# Substitution by substitution: a minibinder against a death-on-curing toxin

The target is a death-on-curing family toxin from a Verrucomicrobiota type II toxin-antitoxin system, or possibly one domain of it.

Target sequence: MEPLFLTLEQVLRVHRESLQRHGGSPGIRDEGMLRSAVDQPLNHFFYGAADLFGIAAACAYHIAQAQAFRDGNKRTTIVAALTFLEQNGVATRRSTARLYEAMAGIAERRLNKADLAAVLREVFSR

Starting minibinder, 63 residues: SPLTPEQVDVENRRIILSTIYVAVEKRLAKAGGARADAFRAELKRLKKAYEEFEKWKARLRAQ

Here is the predicted structure of the unmutated complex.
């Protein structure tokens, strides 16, 4: 069964809503990089044989690496990944502290996409 | 931010559910027949999830 992928519109909504709640400057530094990052999970699914957690990790990794927003990149990344999981039937009502730690590890190049997928599986698997 | 970890999770949940809801509404507006029925069922599920979310939020405030 084909997953329901995030759209650019969904990612932009997540970012806008996050800023309303937590503050920060609006705006996109590079729309082309954001579009590319949002499209990467399709490639990961079709060419990488990834499960839902692998796809969510690709989404988070590429959005984070793009640094496409002026502010709120980390939160937008995390909530976008959770939105993908939730719309594909994975319950996401869990603490997200582990995800914030993992995103720091990605920014510091201590974790890769596969590591992030493992974290998501550990936190959100039944 | 001054939010506790649980308050952060509550804010995240609201954004997640509303973002999915808006997408389903847009798809329903363009659908007919059995597809429209499936989207309506999904909206009903999301409304119930939002009611459960409001109960969680209320319990958190009462503590």
């Amino acid at each position: 069964m084909e997953p329901l992928f995030l759209t650019l519109e969904q990612v932009l909504r997540v970012h806008r809503e996050s800023l309303q709640r937590h503050g920060g400057s609006p705006g996109i530094r590079d729309e082309g990089m954001l579009r590319s990052a949002v499209d990467q999970p399709l490639n990961h699914f079709f060419y990488g044989a990834a499960d839902l957690f692998g796809i969510a990790a690709a989404c988070a990794y590429h959005i984070a690496q793009a640094q496409a927003f002026r502010d709120g990149n980390k939160r937008t990344t995390i909530v976008a990944a959770l939105t993908f999981l939730e719309q594909n039937g994975v319950a996401t009502r869990r603490s997200t502290a582990r995800l914030y730690e993992a995103m720091a590890g990605i920014a510091e190049r201590r974790l890769n996409k596969a590591d992030l997928a493992a974290v998501l599986r550990e936190v959100f698997s039944r | 931010s001054p939010l506790t970890p649980e308050q952060v999770d509550v804010e995240n949940r609201r954004i997640i559910l509303s973002t999915i809801y808006v997408a389903v509404e847009k798809r329903l507006a363009k659908a007919g027949g059995a597809r429209a029925d499936a989207f309506r069922a999904e909206l009903k599920r999301l409304k119930k999830a939002y009611e459960e979310f409001e109960k969680w939020k209320a319990r958190l405030r009462a503590q």

The site is mostly helical. Target Val14, Val79, Leu82 and Thr83 offer a largely nonpolar surface, bordered by charged Arg13, Glu17, Arg21 and Glu86 and by a loop carrying Arg93. The binder's first helix lies across this surface, and its second reaches the loop.

Nothing here has been measured: all structures and effects on binding are computed. Each mutant is compared with the parent sequence, meaning the best design so far.

## I15R and T19L

How do I15R and T19L together affect binding strength?

Result: Predicted binding strength falls sharply.

In the parent, binder Ile15 rests against target Val14, Glu17 and Val79, while binder Thr19 fits among target Gln10, Arg13, Val14 and Thr83. The mutant cannot be placed reliably. Burying arginine's charge is a plausible cause, though leucine may also crowd its neighbors.

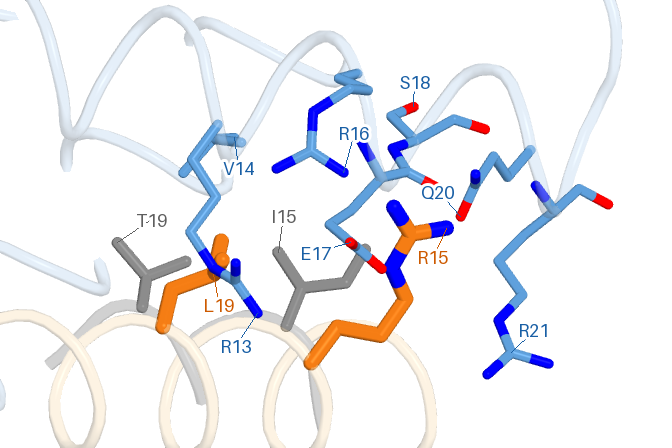
I15R and T19L laid onto the parent pose near target Val14 and Glu17, with old side chains gray, new ones orange and target residues blue. Throughout, dashed lines are the polar contacts of just the one model drawn; only those that persist from model to model count as bonds in the text.

## I16H and S18G

Could I16H with S18G strengthen binding?

Result: No, predicted binding is far weaker.

Binder Ile16 normally meets target Leu82, Thr83 and Glu86, and binder Ser18 hydrogen-bonds to target Arg13. No trustworthy complex emerges for the mutant. Histidine may be too polar for that patch, and glycine may loosen the helix.

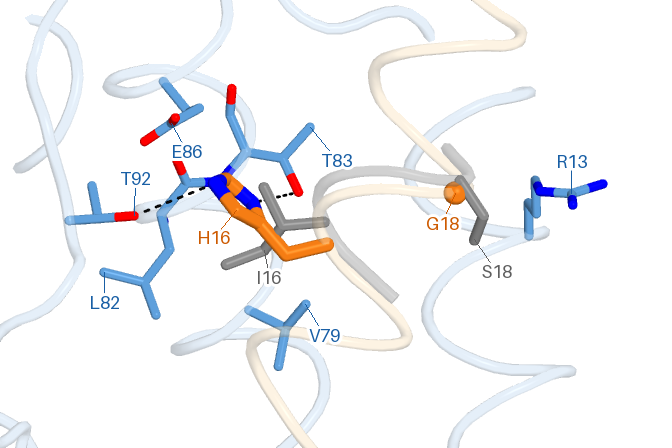
I16H and S18G with target Arg13, Leu82, Thr83 and Glu86.

## I16L

Does I16L help, hurt or make no difference?

Result: It is predicted to be neutral.

Leucine touches the same target residues as isoleucine: Leu82, Thr83 and Glu86. The patch seems to accept either aliphatic shape, and the parent keeps isoleucine.

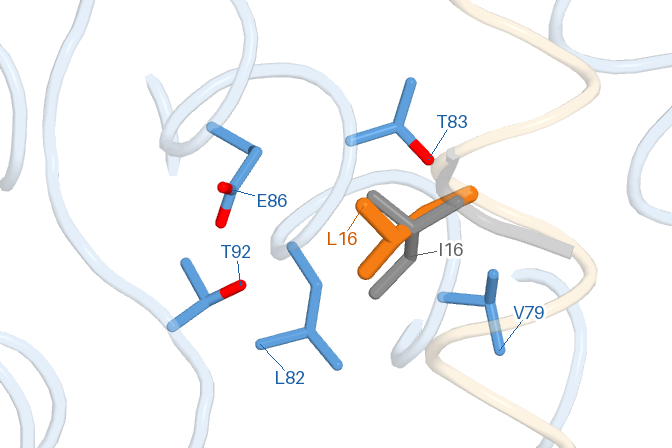
I16L beside target Leu82, Thr83 and Glu86.

## V8L

What's the binding verdict on V8L?

Result: Indifferent, with no real change predicted.

Valine and leucine both lean on target Tyr100, so the extra carbon appears to add little.

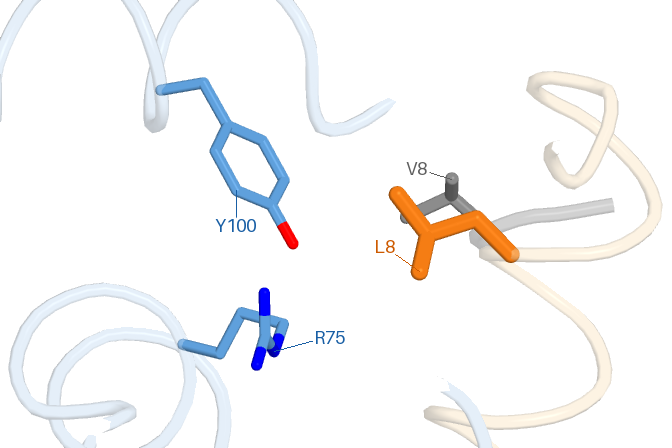
V8L with target Arg75 and Tyr100.

## R13Y

Is R13Y favorable or unfavorable for binding?

Result: Favorable, according to the prediction.

Binder Arg13 forms a salt bridge with target Glu86 and a hydrogen bond with target Thr92, but sits close to the target's positive Arg93. Tyrosine gives up those bonds and packs against Glu86 and Arg93. Keeping the packing while removing repulsion probably explains the gain. R13Y joins the parent sequence.

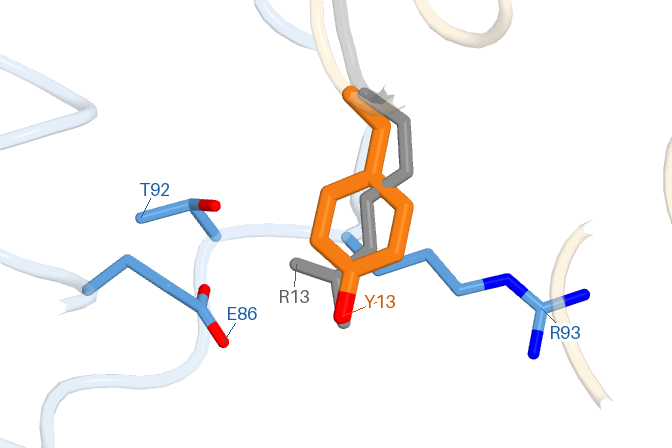
R13Y among target Glu86, Thr92 and Arg93.

## K57R

Should the K57R mutant bind worse than the parent sequence?

Result: No, it is expected to bind about equally well.

Neither side chain makes a steady target contact from this second-helix position, and the charge is unchanged. Lysine stays.

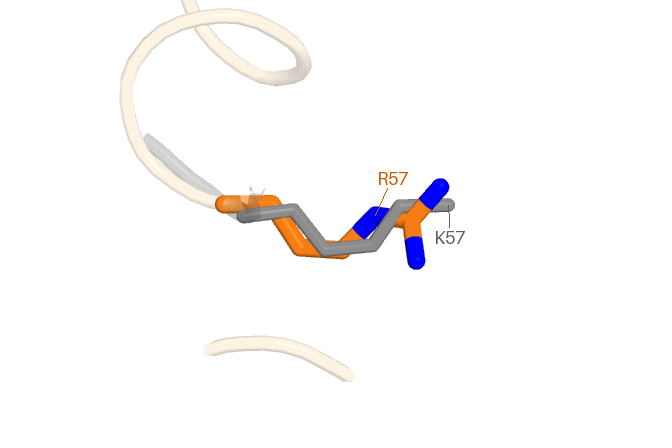
K57R, with no target residue close enough to draw.

## R14L and S18P

What do R14L and S18P do to binding strength?

Result: Computed binding strength is essentially unaffected.

Binder Arg14's salt bridge to target Glu17 goes, as does binder Ser18's hydrogen bond to target Arg13. Meanwhile, binder Tyr13 gains hydrogen bonds to the target loop at Thr92 and Arg93. A level outcome can mean two harmless changes or two that cancel. The pair is not kept.

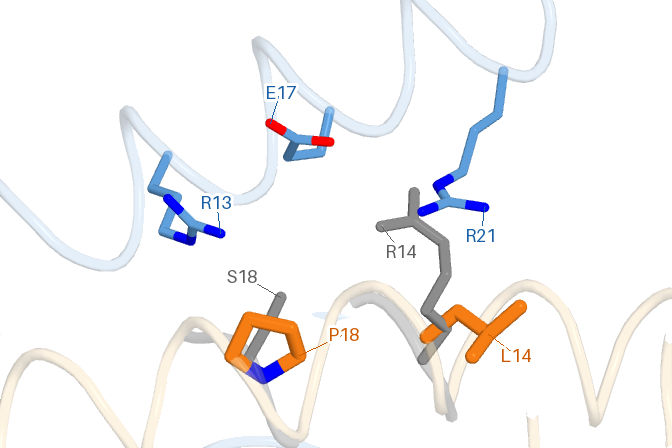
R14L and S18P with target Arg13, Glu17 and Arg21.

## R14L

Could R14L alone boost binding?

Result: Yes, stronger binding is predicted.

Leucine loses the bridge to target Glu17 and only grazes target Arg21. However, binder Ile15 now also reaches target Ser18 and Arg21, and binder Glu11 meets target His22. Removing a long, positive side chain near Arg21 may let the helix settle closer. The comparison also suggests that proline cancels this benefit in the previous mutant. R14L is carried forward.

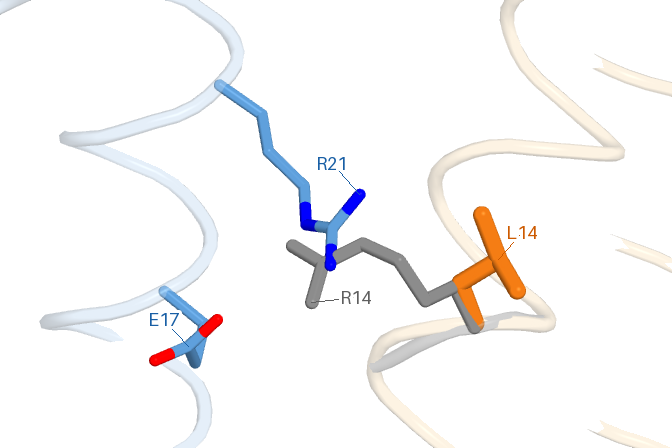
R14L beside target Glu17 and Arg21.

## T19V

How does T19V rate: helpful, harmful or neutral?

Result: Neutral, as modelled.

Valine matches threonine's shape and keeps its packing against target Gln10, Arg13, Val14 and Thr83. The hydrogen bond to Arg13 disappears, suggesting that fit matters more here than the hydroxyl. Threonine stays.

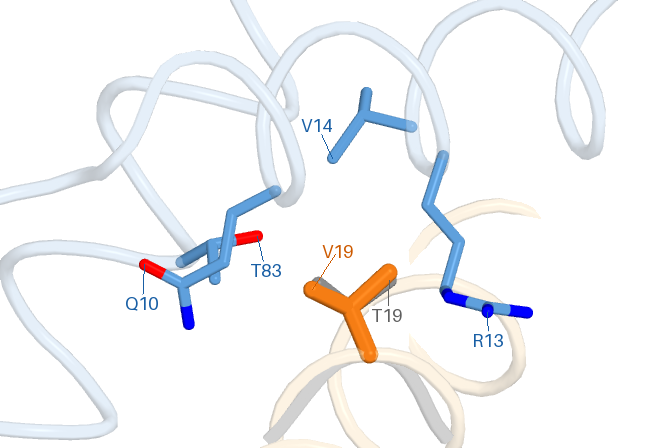
T19V among target Gln10, Arg13, Val14 and Thr83.

## L14W

What's the verdict on L14W?

Result: Unfavorable, with weaker predicted binding.

Tryptophan lies against target Glu17 and Arg21, where leucine makes little contact. Elsewhere, binder Tyr50 loses its hydrogen bond to target Arg21, and binder Phe53 leaves target Arg93. The bulky ring may disturb more than it adds, so leucine remains.

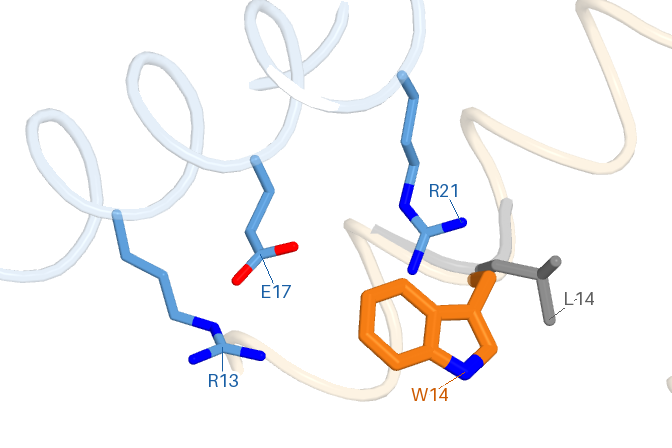
L14W with target Arg13, Glu17 and Arg21.

## S18T and T19V

Is combining S18T with T19V favorable or unfavorable?

Result: Neither; the prediction looks neutral.

Binder Thr18 only brushes target Glu17 and Arg21, while binder Val19 again preserves the packing. Both positions lose their hydrogen bonds to target Arg13, so those bonds appear dispensable. The parent is unchanged.

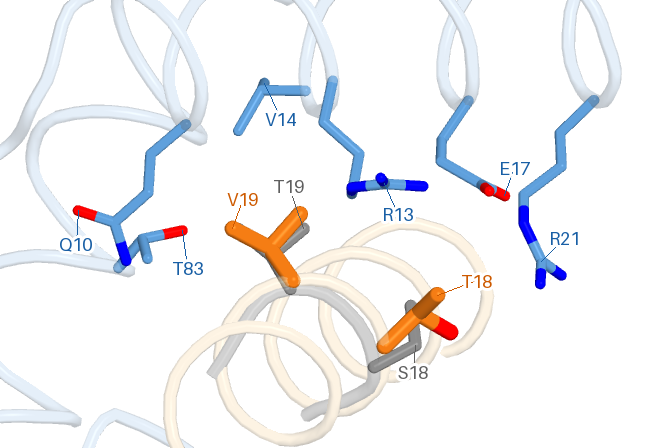
S18T and T19V near target Arg13, Val14, Glu17 and Thr83.

## N12Y and I15F

Should we expect N12Y with I15F to bind worse than the parent?

Result: Yes, far worse in the prediction.

Binder Asn12 and Ile15 both contact target Val79 in the parent, and Asn12 hydrogen-bonds to target Tyr100. The mutant has no dependable bound arrangement. Two aromatic rings may overfill this space, but neither can be blamed individually.

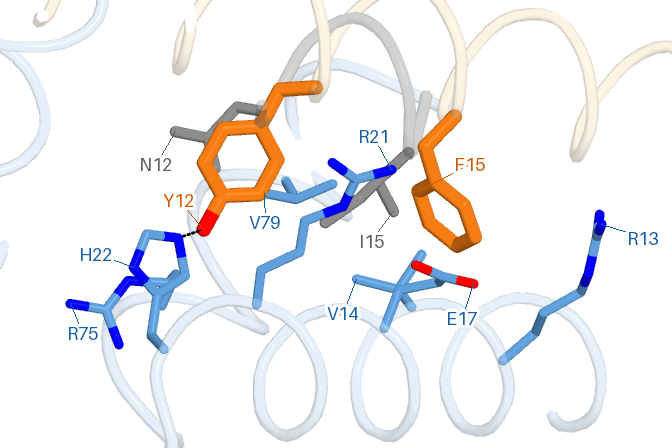
N12Y and I15F near target Val14, His22 and Val79.

## I15Y and I20N

What is the impact of I15Y plus I20N?

Result: Modelled binding strength drops steeply.

Binder Ile15 covers target Val14 and Val79 in the parent, and binder Ile20 meets target Thr83, Glu86 and Gln87. The mutant's placement is too uncertain to read contacts from. Tyrosine may be too large, asparagine too polar, or both.

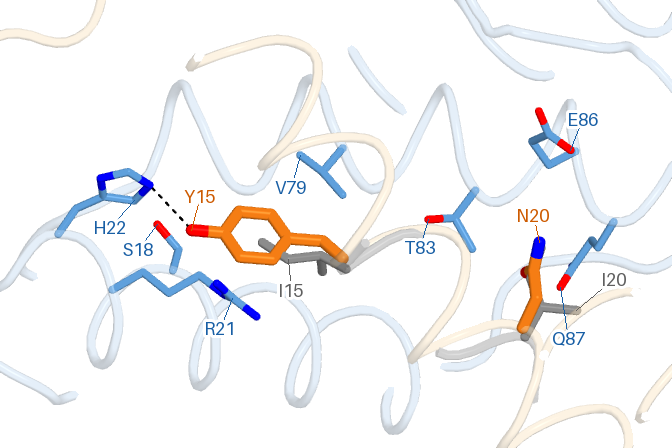
I15Y and I20N with target Arg21, Val79, Thr83 and Gln87.

## S18P and A34E

Might S18P with A34E improve binding?

Result: No, it is predicted to reduce binding.

Proline removes binder Ser18's hydrogen bond to target Arg13, while binder position 34 has no steady contact before or after. Other mutants lose that bond harmlessly, so helix distortion by proline is a likelier cause, although A34E is not tested alone.

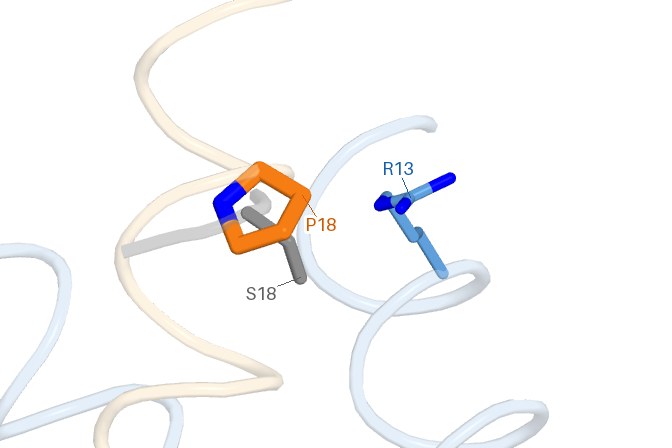
S18P beside target Arg13.

## F53E and W56K

Do F53E and W56K help, hurt or leave binding level?

Result: Together they are predicted to help.

Binder Glu53 retains phenylalanine's packing against target Arg93 and adds a salt bridge. Binder Lys56 replaces a tryptophan that has no steady contact in this parent, bringing a like charge near Arg93. The bridge plausibly outweighs that repulsion, but the credit belongs to the pair. Both enter the parent sequence.

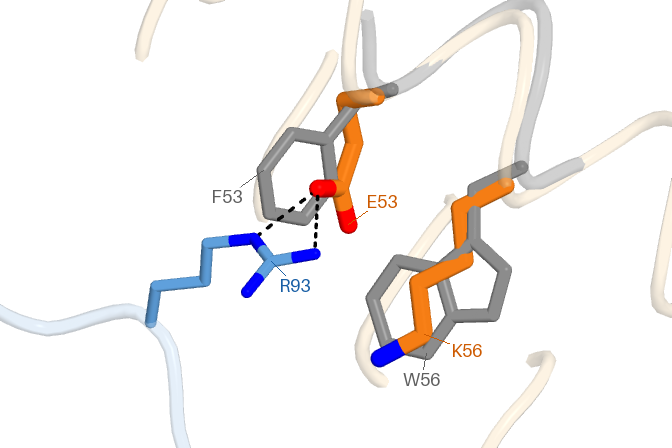
F53E and W56K beside target Arg93.

## D9G

Where does the verdict fall on D9G?

Result: Unfavorable, as computed binding weakens.

Binder Asp9 sits against target Ser95 and Thr96, hydrogen-bonding to both the backbone and side chain of Thr96. Glycine keeps none of this, apparently releasing an anchor on the loop.

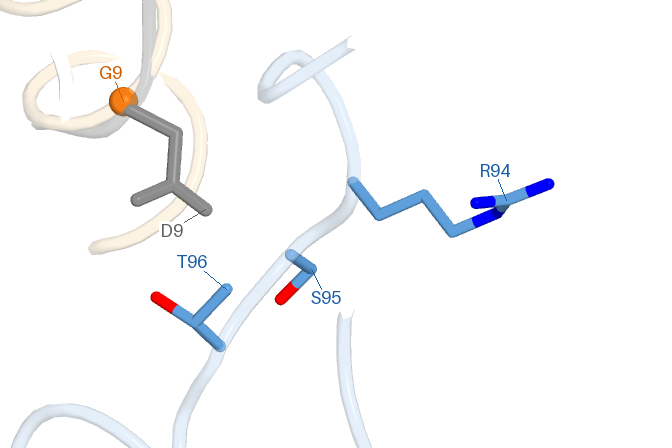
D9G with target Arg94, Ser95 and Thr96.

## E11Y and R27V

Are E11Y and R27V together favorable or unfavorable?

Result: Strongly unfavorable for predicted binding.

In the parent, binder Glu11 pairs with target Arg21 and touches target His22, whereas binder Arg27 just skims target Leu4. The mutant yields no reliable complex. Losing the salt bridge is a reasonable suspect, but the substitutions are not tested separately.

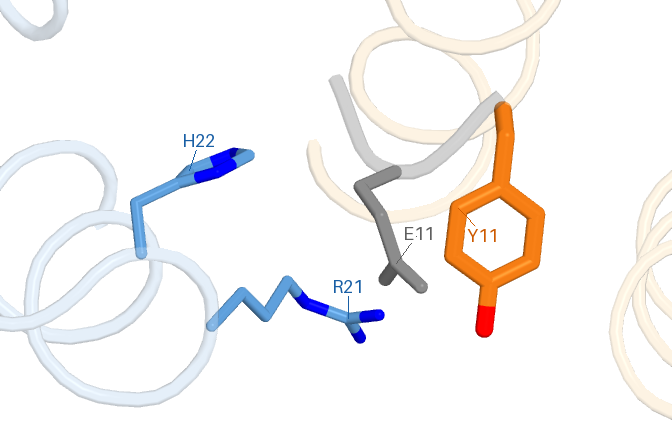
E11Y laid onto the parent pose beside target Arg21 and His22.

## R35E

Would the R35E mutant bind worse than the parent?

Result: No, predicted binding is about the same.

Binder position 35 has no steady target contact with either charge, which probably explains the indifference. Arginine stays.

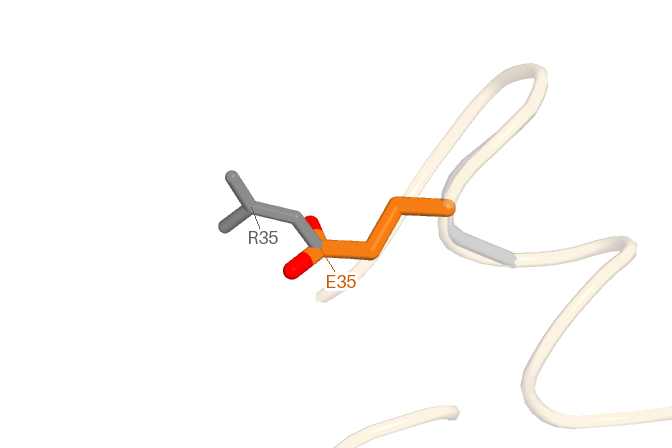
R35E, with no target residue near enough to show.

## T19Q

How does T19Q change binding strength?

Result: Predicted binding strength decreases.

Glutamine hydrogen-bonds to target Glu17 instead of target Arg13 and loses contact with target Gln10. Binder Ile16 and Ile20 both come away from target Thr83. The longer side chain seems to disrupt a space that suits threonine or valine.

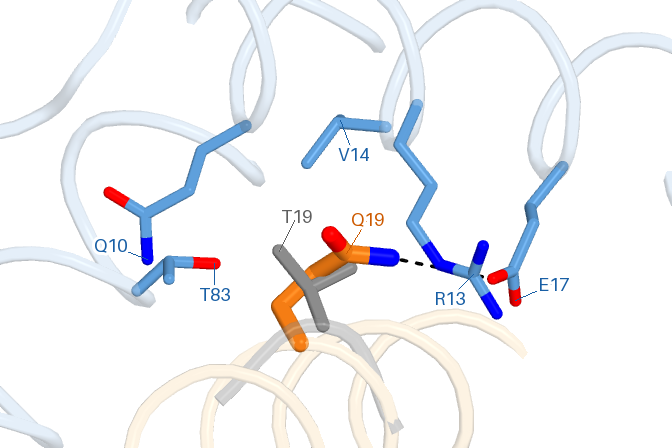
T19Q among target Gln10, Arg13, Glu17 and Thr83.

## The resulting design

The best design carries R13Y, R14L, F53E and W56K, and is predicted to bind far better than the start.

Final sequence: SPLTPEQVDVENYLIILSTIYVAVEKRLAKAGGARADAFRAELKRLKKAYEEEEKKKARLRAQ

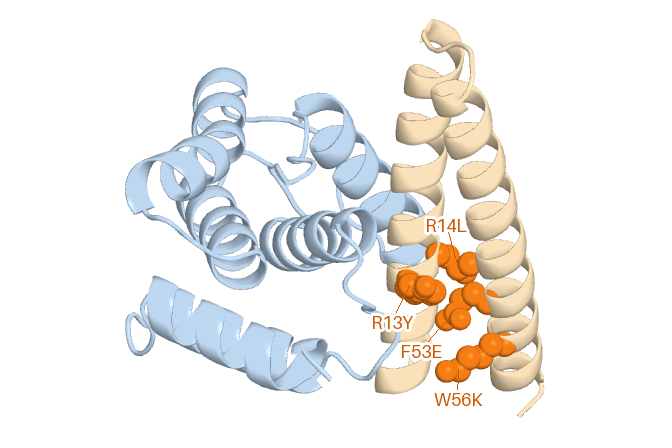
The final complex, with the target pale blue, the binder pale orange and side chains that differ from the start as orange spheres.

## What this target wants

The predictions favor a compact core on the binder's first helix: isoleucine at 15 and 20, isoleucine or leucine at 16, and threonine or valine at 19. Around it, binder Asp9, Glu11 and Asn12 supply polar partners for target Thr96, Arg21 and Tyr100, respectively.

Near target Arg93 and Arg21, they favor tyrosine at binder position 13 and leucine at 14 over arginines. On the binder's second helix, Glu53 and Lys56 are favored as a pair.

They disfavor glycine at binder position 9, tryptophan at 14, glutamine at 19 and probably proline at 18. Bulky or polar replacements for the core isoleucines also look risky, although that evidence comes entirely from double mutants.